A site built from exposed strands and loops poses a mixed chemical problem: a binder must cover nonpolar side chains without depriving the nearby charges and backbone groups of hydrogen-bonding partners. Here that site belonged to a putative beta-lactamase-inhibitor-like PepSY-like domain-containing protein from Bacteroidota. Every structure and outcome below was computed, and none was measured.

The target sequence was: MKDIFQHQQKFKIYIMKKLALIGMIALGFGTTTLSAQKKGKTEDVPAAVKAAFAKKFPGVTAKWENEHGKYEANFDQGKHETSALYNADGTLEETEMEIPVSQLPKAASDYILKNNLGKIKEVSMITKADGKVEYEAEVKSGDAMFTANGQFIKIVKD

The starting design, a 79-residue minibinder, was: NKLLEMAQKILEDTKKSDDDLMDVLMPTVQFYSAVRDDKSASPEVHRLAYEAFQTVKQGPGQKGKLISVFEQLVEALKQ

Computed backbone of the complex, before any changes:
């Protein structure tokens, strides 16, 4: 019971942060929040998106969110909370999988320490549409982004 | 061959790993990323590296499959 509640709270925070980032990129900072947009159900999801998801993740049931013409499947992959972001035409934009902080490459954690970015709260592995892997580490000042080998890319602020 | 050395170590570590495969997640991701960056790797190595990446992300229940994929990777990289 308590674990289910904690999972739901974490899931909502993850969605809000993801949707806020997408909204700022897509709308050029014209939108202050995405939480007021309609939340989708499975029946609101385009057939092309459902088909693409079922092909890539056979046998997986997802909770869907739809904001600003994009569709996010939220599900578990093994023990990892995972999201997959789709365009309306069914093309996969990216996936994001939460992983233990210990799985952040050492070069990335060393960068965070050296630059005083604070405690690492959460780590996610992001797979881009072309299969490229990046890491996202949540720190006090935002999300620090790293390459698969731990080289710093940027900080994404809210 | 650096890719061969990486694949051999991950194979050995996978055999010793717990069923959740946490001990081999980062090394498998790094191997997959290195293959993606290597234009000289064969199409078979590219396909198998992607399969290894997908398999390790699934974790529980996938240990046997991951061993098989890395056995095939080691064989393909010896070519």
């Amino acid at each position: 019971m308590k674990d289910i509640f904690q999972h739901q709270q974490k899931f909502k925070i993850y969605i809000m942060k993801k949707l806020a980032l997408i909204g700022m990129i897509a709308l050029g900072f014209g939108t202050t929040t995405l939480s007021a947009q309609k939340k989708g159900k499975t029946e609101d999801v385009p057939a092309a998106v459902k088909a693409a998801f079922a092909k890539k993740f056979p046998g997986v049931t997802a909770k869907w969110e739809n904001e600003h013409g994009k569709y996010e499947a939220n599900f578990d992959q093994g023990k990892h909370e995972t999201s997959a972001l789709y365009n309306a035409d069914g093309t996969l934009e990216e996936t994001e999988m939460e992983i233990p902080v210990s799985q952040l490459p050492k070069a990335a954690s060393d960068y965070i320490l050296k630059n005083n970015l604070g405690k690492i709260k959460e780590v996610s592995m992001i797979t881009k549409a072309d299969g490229k892997v990046e890491y996202e580490a949540e720190v006090k000042s935002g999300d620090a982004m790293f390459t698969a080998n731990g080289q710093f890319i940027k900080i994404v602020k809210d | 061959n650096k890719l061969l050395e990486m694949a051999q170590k991950i194979l050995e570590d996978t055999k010793k790993s717990d069923d959740d495969l946490m001990d081999v997640l980062m090394p498998t991701v790094q191997f997959y990323s290195a293959v993606r960056d290597d234009k000289s790797a064969s199409p078979e190595v590219h396909r198998l590296a992607y399969e290894a990446f997908q398999t390790v992300k699934q974790g529980p229940g996938q240990k046997g499959k991951l061993i098989s994929v890395f056995e095939q990777l080691v064989e393909a990289l010896k070519q």

The binder's second and third helices lay across a patch formed by target Met97, Ile99, Met125 and Val133. Each mutant was made from the best design so far, called the template, and compared with it.

L25W/Q58M versus the template gave a large predicted advantage to the template. Binder Leu25, in helix 2, had rested against target Ile99 and Gln103, while Gln58, in helix 3, only grazed target Gln77 and Gly78. The mutant could not be placed reliably on the target. An indole may have been too bulky for the leucine's space, although the two substitutions were not tested separately.

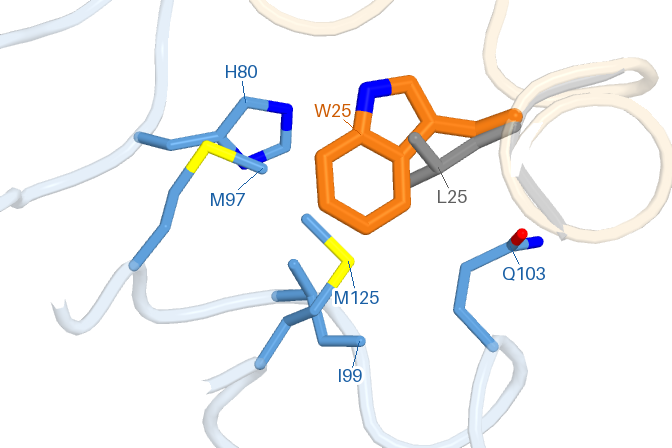
L25W is overlaid on the template's pose near target Ile99 and Gln103, with the old side chain gray, the new one orange and target residues blue. In every panel, a dashed line is a polar contact in that particular model; the discussion ignores those that don't recur across predictions.

The affinity of V29K/Y32L was estimated to be far below the template's. On helix 2, Val29 had contacted target Met125 and Val133, and Tyr32 had leaned on Val133 while hydrogen-bonding to the backbone of target Gly131. No dependable bound structure emerged. Either a charge against nonpolar surface or the loss of the tyrosine hydroxyl could have been responsible.

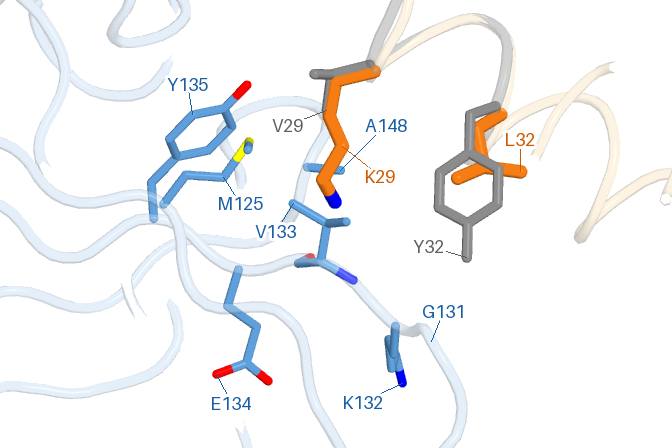
V29K/Y32L is laid onto the template's pose beside target Met125, Gly131 and Val133.

L25H/Q58T probably bound much less strongly, according to the prediction, and its position on the target was uncertain. Histidine brought a polar ring to where binder Leu25 had met target Ile99. Together with the tryptophan result, this suggested a preference for an aliphatic side chain, though both mutants also altered binder position 58.

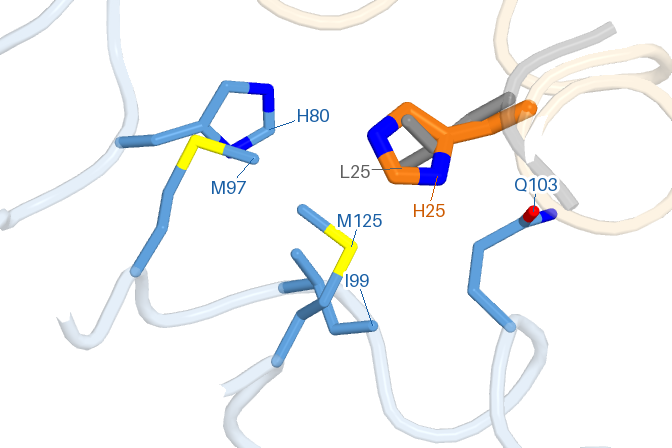
L25H is shown among target His80, Met97, Ile99, Gln103 and Met125.

With Y32L/F53L installed, the design was expected to prove a far inferior binder. Phe53, in helix 3, had covered target Met125, Thr127 and Val133, with binder Tyr32 also touching that valine. The mutant lacked a credible pose. Since leucine is also hydrophobic, the loss more likely reflected aromatic size and shape, or the tyrosine's hydrogen bond.

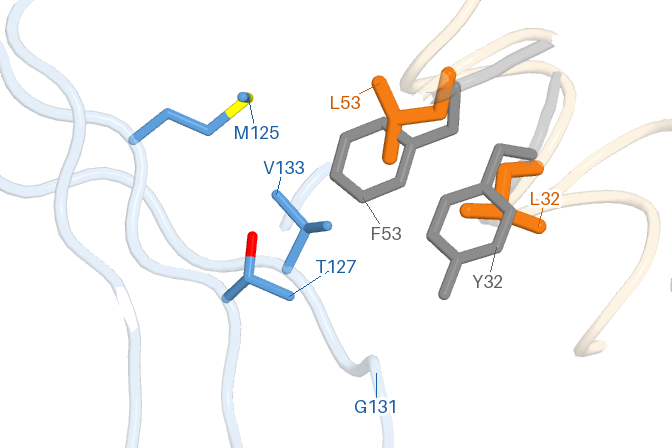
Y32L/F53L is superimposed on the template's pose against target Met125, Thr127, Gly131 and Val133.

D20S/Y50W against the template was roughly a tie in predicted binding, and the template was kept. Asp20, in a binder loop, had formed a salt bridge with target Lys79, which serine only brushed. In helix 3, tyrosine and tryptophan at position 50 both scarcely reached target Lys56. The salt bridge seemed dispensable, as ion pairs competing with water often are, unless the tryptophan offset its loss.

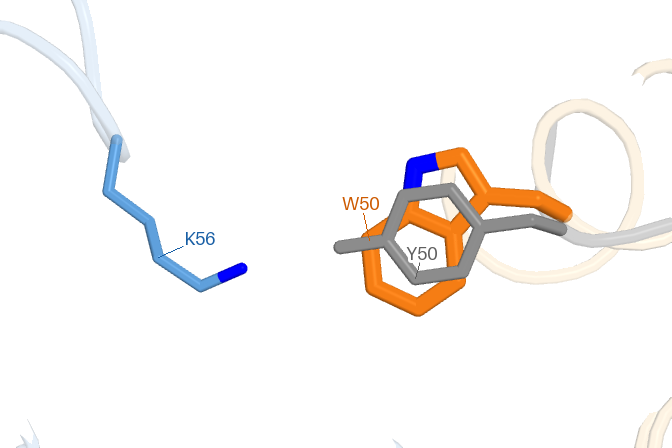
Y50W is shown beside target Lys56.

For S17A, estimated affinity fell far below that of the template. Binder Ser17 sat in a loop with no persistent target contact, yet the mutant could not be positioned with confidence. The contacts did not explain this; the hydroxyl may have helped to shape the loop leading into helix 2.

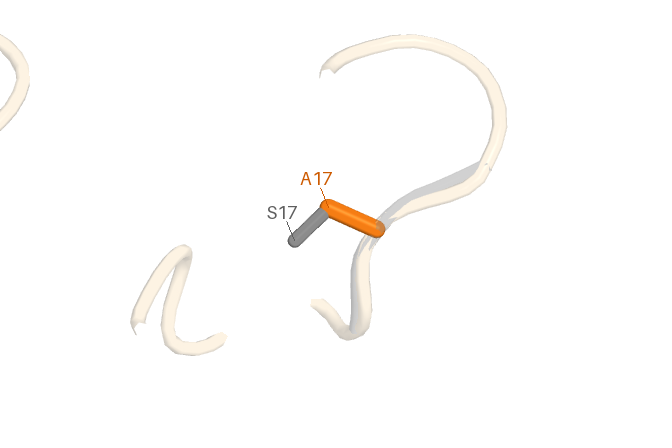
S17A is overlaid on the template's pose, with no target residue near enough to draw.

F53Y was predicted to bind much less strongly. This lone substitution added just a hydroxyl to the ring lying on target Met125, Thr127 and Val133, and no reliable complex remained. The patch presumably offered that group too little room, or no suitable hydrogen bond to repay the cost of leaving water.

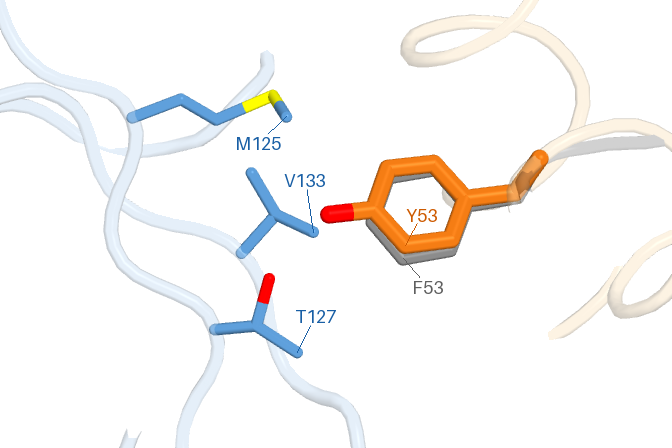
F53Y is laid onto the template's pose by target Met125, Thr127 and Val133.

Carrying Y32Q/R36K, the binder was expected to be greatly inferior. Arg36, in helix 2, had hydrogen-bonded to the backbone of target Asp130 and lain against Gly131, in the same loop that binder Tyr32 engaged. The mutant's placement was unresolved. Glutamine and lysine can donate hydrogen bonds too, but perhaps lacked the reach and geometry that this backbone required.

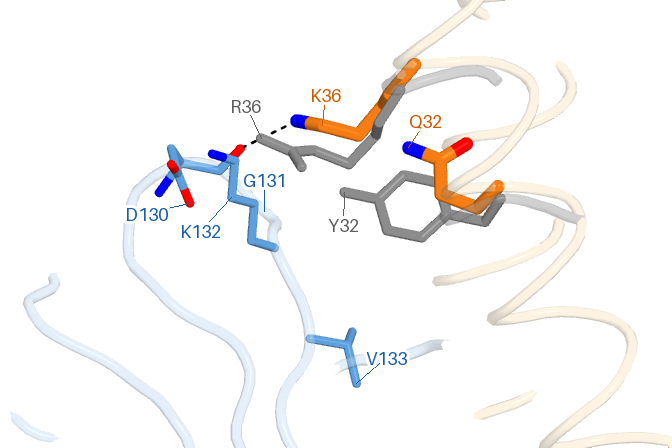
Y32Q/R36K is shown with target Asp130, Gly131, Lys132 and Val133.

Between M22S/Q30A and the template, the computed advantage went to the template by a wide margin. In helix 2, Met22 had nestled against target His80 and Pro100 and made a backbone hydrogen bond to Gln103, while binder Gln30 skimmed target Pro105 and Ala148. No trustworthy pose was found. Losing the methionine's packing was a plausible cause, but Q30A could also have contributed.

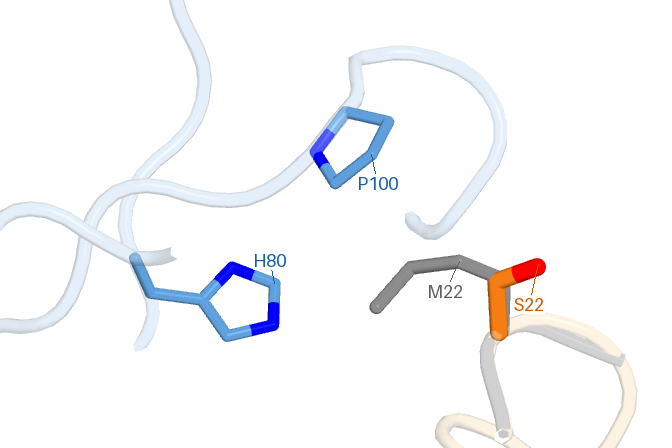
M22S is superimposed on the template's pose near target His80 and Pro100.

The affinity of D23E was estimated to be higher than the template's, and this mutant became the new template. Neither acid at this helix 2 position held a steady target contact. Elsewhere, binder Arg36 gained packing against target Asp130, and binder Gln58 gained a hydrogen bond to target Gln77. The benefit thus appeared indirect, possibly because glutamate favors a helix more than aspartate does.

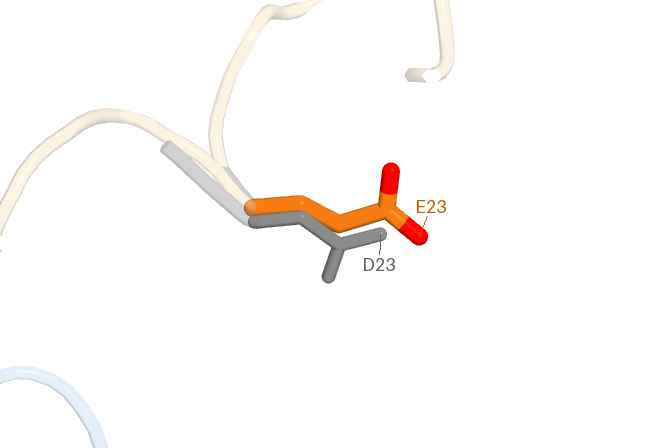
D23E is shown with no target residue close enough to draw.

F53N was modelled as binding far less strongly. The small polar amide probably could not cover target Met125, Thr127 and Val133 as the phenyl ring had, and no convincing pose emerged. Taken with tyrosine and, less directly, leucine, it suggested that both shape and nonpolar character mattered here.

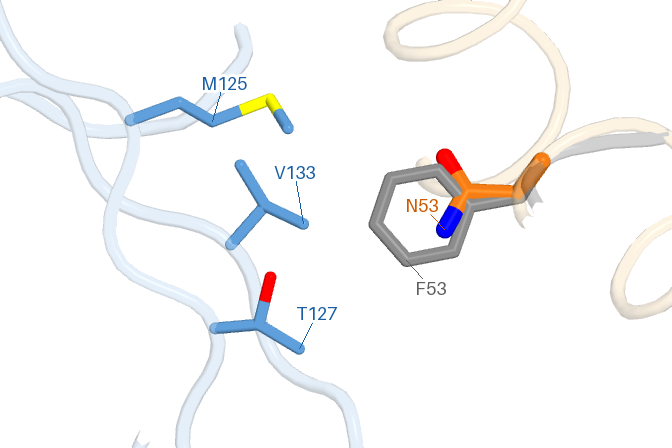
F53N is overlaid on the template's pose beside target Met125, Thr127 and Val133.

With Y32E/R36S in place, the prediction was for a much poorer binder. Serine was too short to keep binder Arg36's salt bridge to target Asp130 or its packing from Asp130 to Lys132. Glutamate could not donate binder Tyr32's hydrogen bond to target Gly131, and might have been repelled by Asp130. These remained inferences, as the mutant had no well-defined bound position.

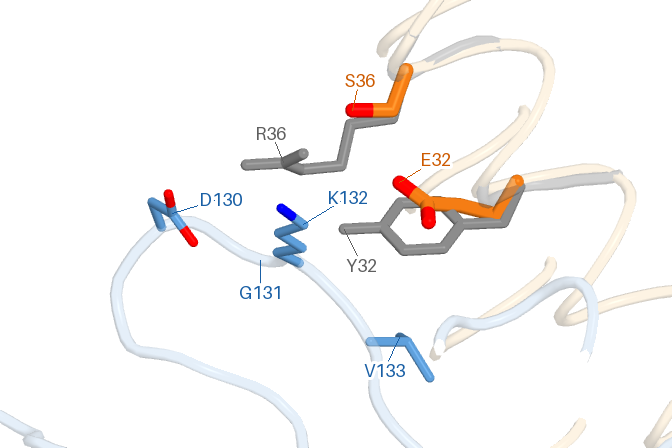
Y32E/R36S is laid onto the template's pose along target Asp130 to Val133.

Q30Y versus the template came out heavily in the template's favor in predicted binding. Binder Gln30 had made only glancing contact with target Pro105 and Ala148, so lost contacts hardly explained why the mutant could not be placed reliably. A rigid ring may have crowded this margin of the interface.

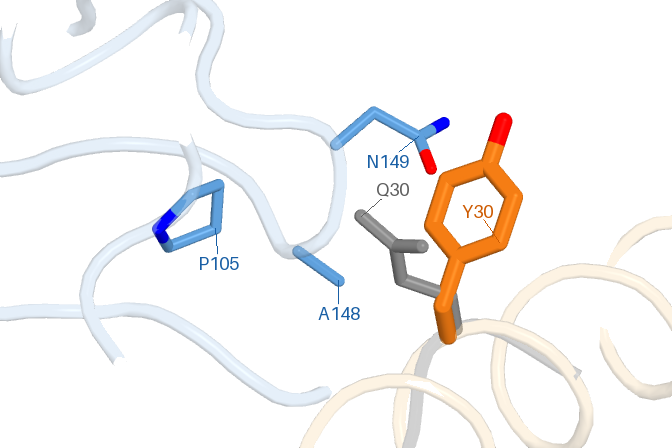
Q30Y is superimposed on the template's pose near target Pro105, Ala148 and Asn149.

M22D/M26Q had a higher estimated affinity than the template and replaced it, carrying D23E along. Binder Asp22 exchanged methionine's packing on target His80 and Pro100 for a salt bridge to Lys79 and a hydrogen bond to His80. Binder Gln26 still touched target Pro105 and now also packed against Gln103, to which both positions kept their backbone hydrogen bonds. Binder Pro60 lost contact with target Lys79. A carboxylate plausibly suited this basic, polar edge, but the gain could not be assigned to either substitution alone.

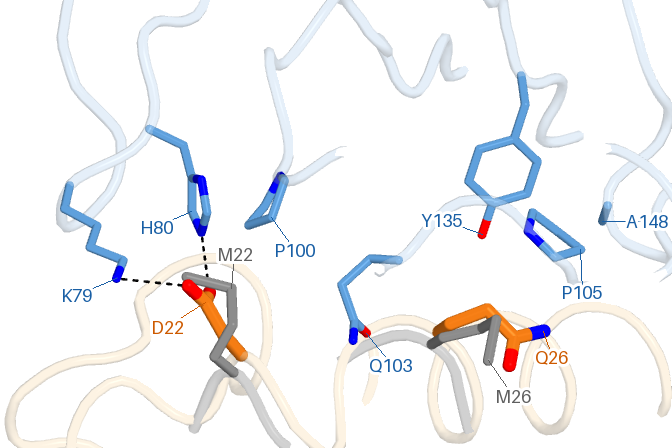
M22D/M26Q is shown with target Lys79, His80, Pro100, Gln103 and Pro105.

D22H probably bound less strongly, by the computed comparison. Binder His22 kept the backbone hydrogen bond to target Gln103 and touched Pro100, but gave up the polar links to Lys79 and His80. Binder Pro60 regained target Lys79, while binder Leu25 and Tyr32 lost their packing on target Met97 and Gly131, respectively. This single substitution supported the idea that the carboxylate was worth more here than a ring's packing.

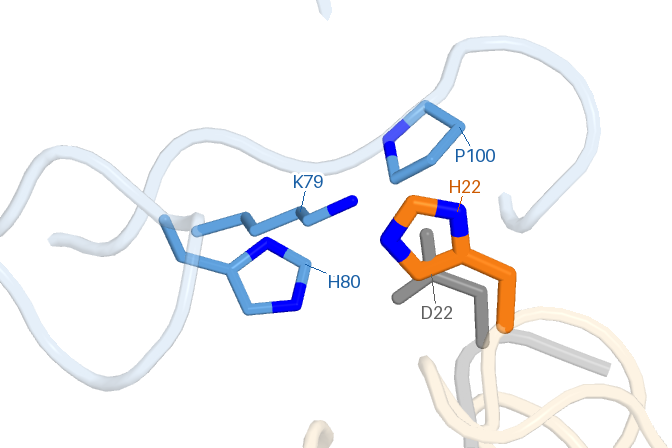
D22H is shown beside target Lys79, His80 and Pro100.

With Q26I/K57M installed, the design was expected to prove a far weaker binder, and its pose shifted. Binder Ile26 left target Pro105 for His80, Ile99 and Met125, still touching Gln103 but without the backbone hydrogen bond. In helix 3, Lys57 had lain across target Met97 and Met125; methionine instead contacted target Phe57 and Gln77, with a backbone hydrogen bond to the latter. Binder Leu25 moved from target Ile99 and Gln103 to Gln77, and binder Asp22 lost its bond to Gln103 while gaining contacts with target Lys79. The added hydrophobicity may have encouraged a different, poorer fit.

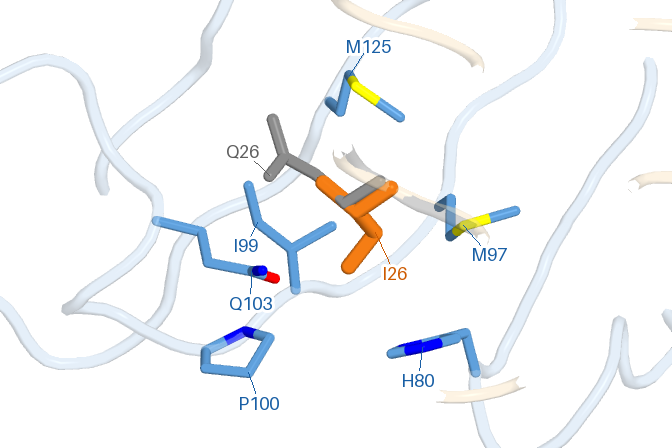
Q26I is shown near target His80, Ile99, Gln103 and Met125, with the template laid onto the mutant's pose.

The best design overall was M22D/D23E/M26Q, which had a confidently modelled interface and was predicted to bind far better than the starting design.

Its sequence was: NKLLEMAQKILEDTKKSDDDLDEVLQPTVQFYSAVRDDKSASPEVHRLAYEAFQTVKQGPGQKGKLISVFEQLVEALKQ

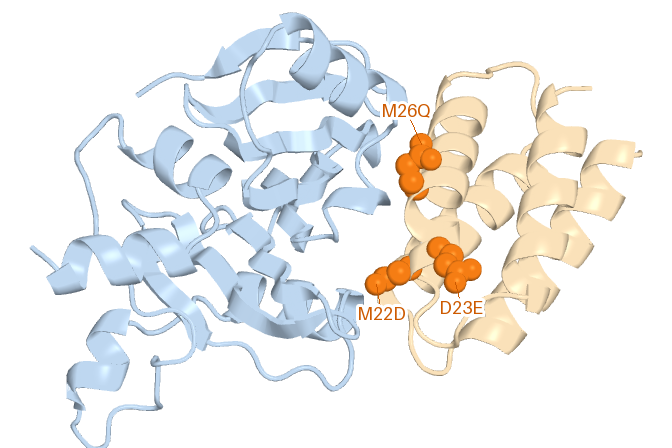
The final complex is shown with the target pale blue, the binder pale orange and the side chains that differ from the start as orange spheres.

Taken together, the predictions favored a closely fitted nonpolar center, with binder Leu25, Val29, Phe53 and probably the aliphatic stem of Lys57 covering target Met97, Ile99, Met125 and Val133. The evidence was most direct for phenylalanine at position 53. On one flank they favored long hydrogen-bond donors, binder Tyr32 and Arg36, reaching the target's backbone at Gly131 and Asp130. On the other they favored polar partners: binder Asp22 at target Lys79 and His80, and binder Gln26 at target Gln103, with binder Glu23 apparently helping indirectly.

Binder positions 20 and 50 tolerated the pair of substitutions tried. The predictions argued against new polarity or altered bulk in the center, shorter side chains at binder positions 32 and 36, and making 26 and 57 hydrophobic together. They also disfavored alanine at binder position 17 and tyrosine at 30, so having little contact with the target did not make a position safe to change.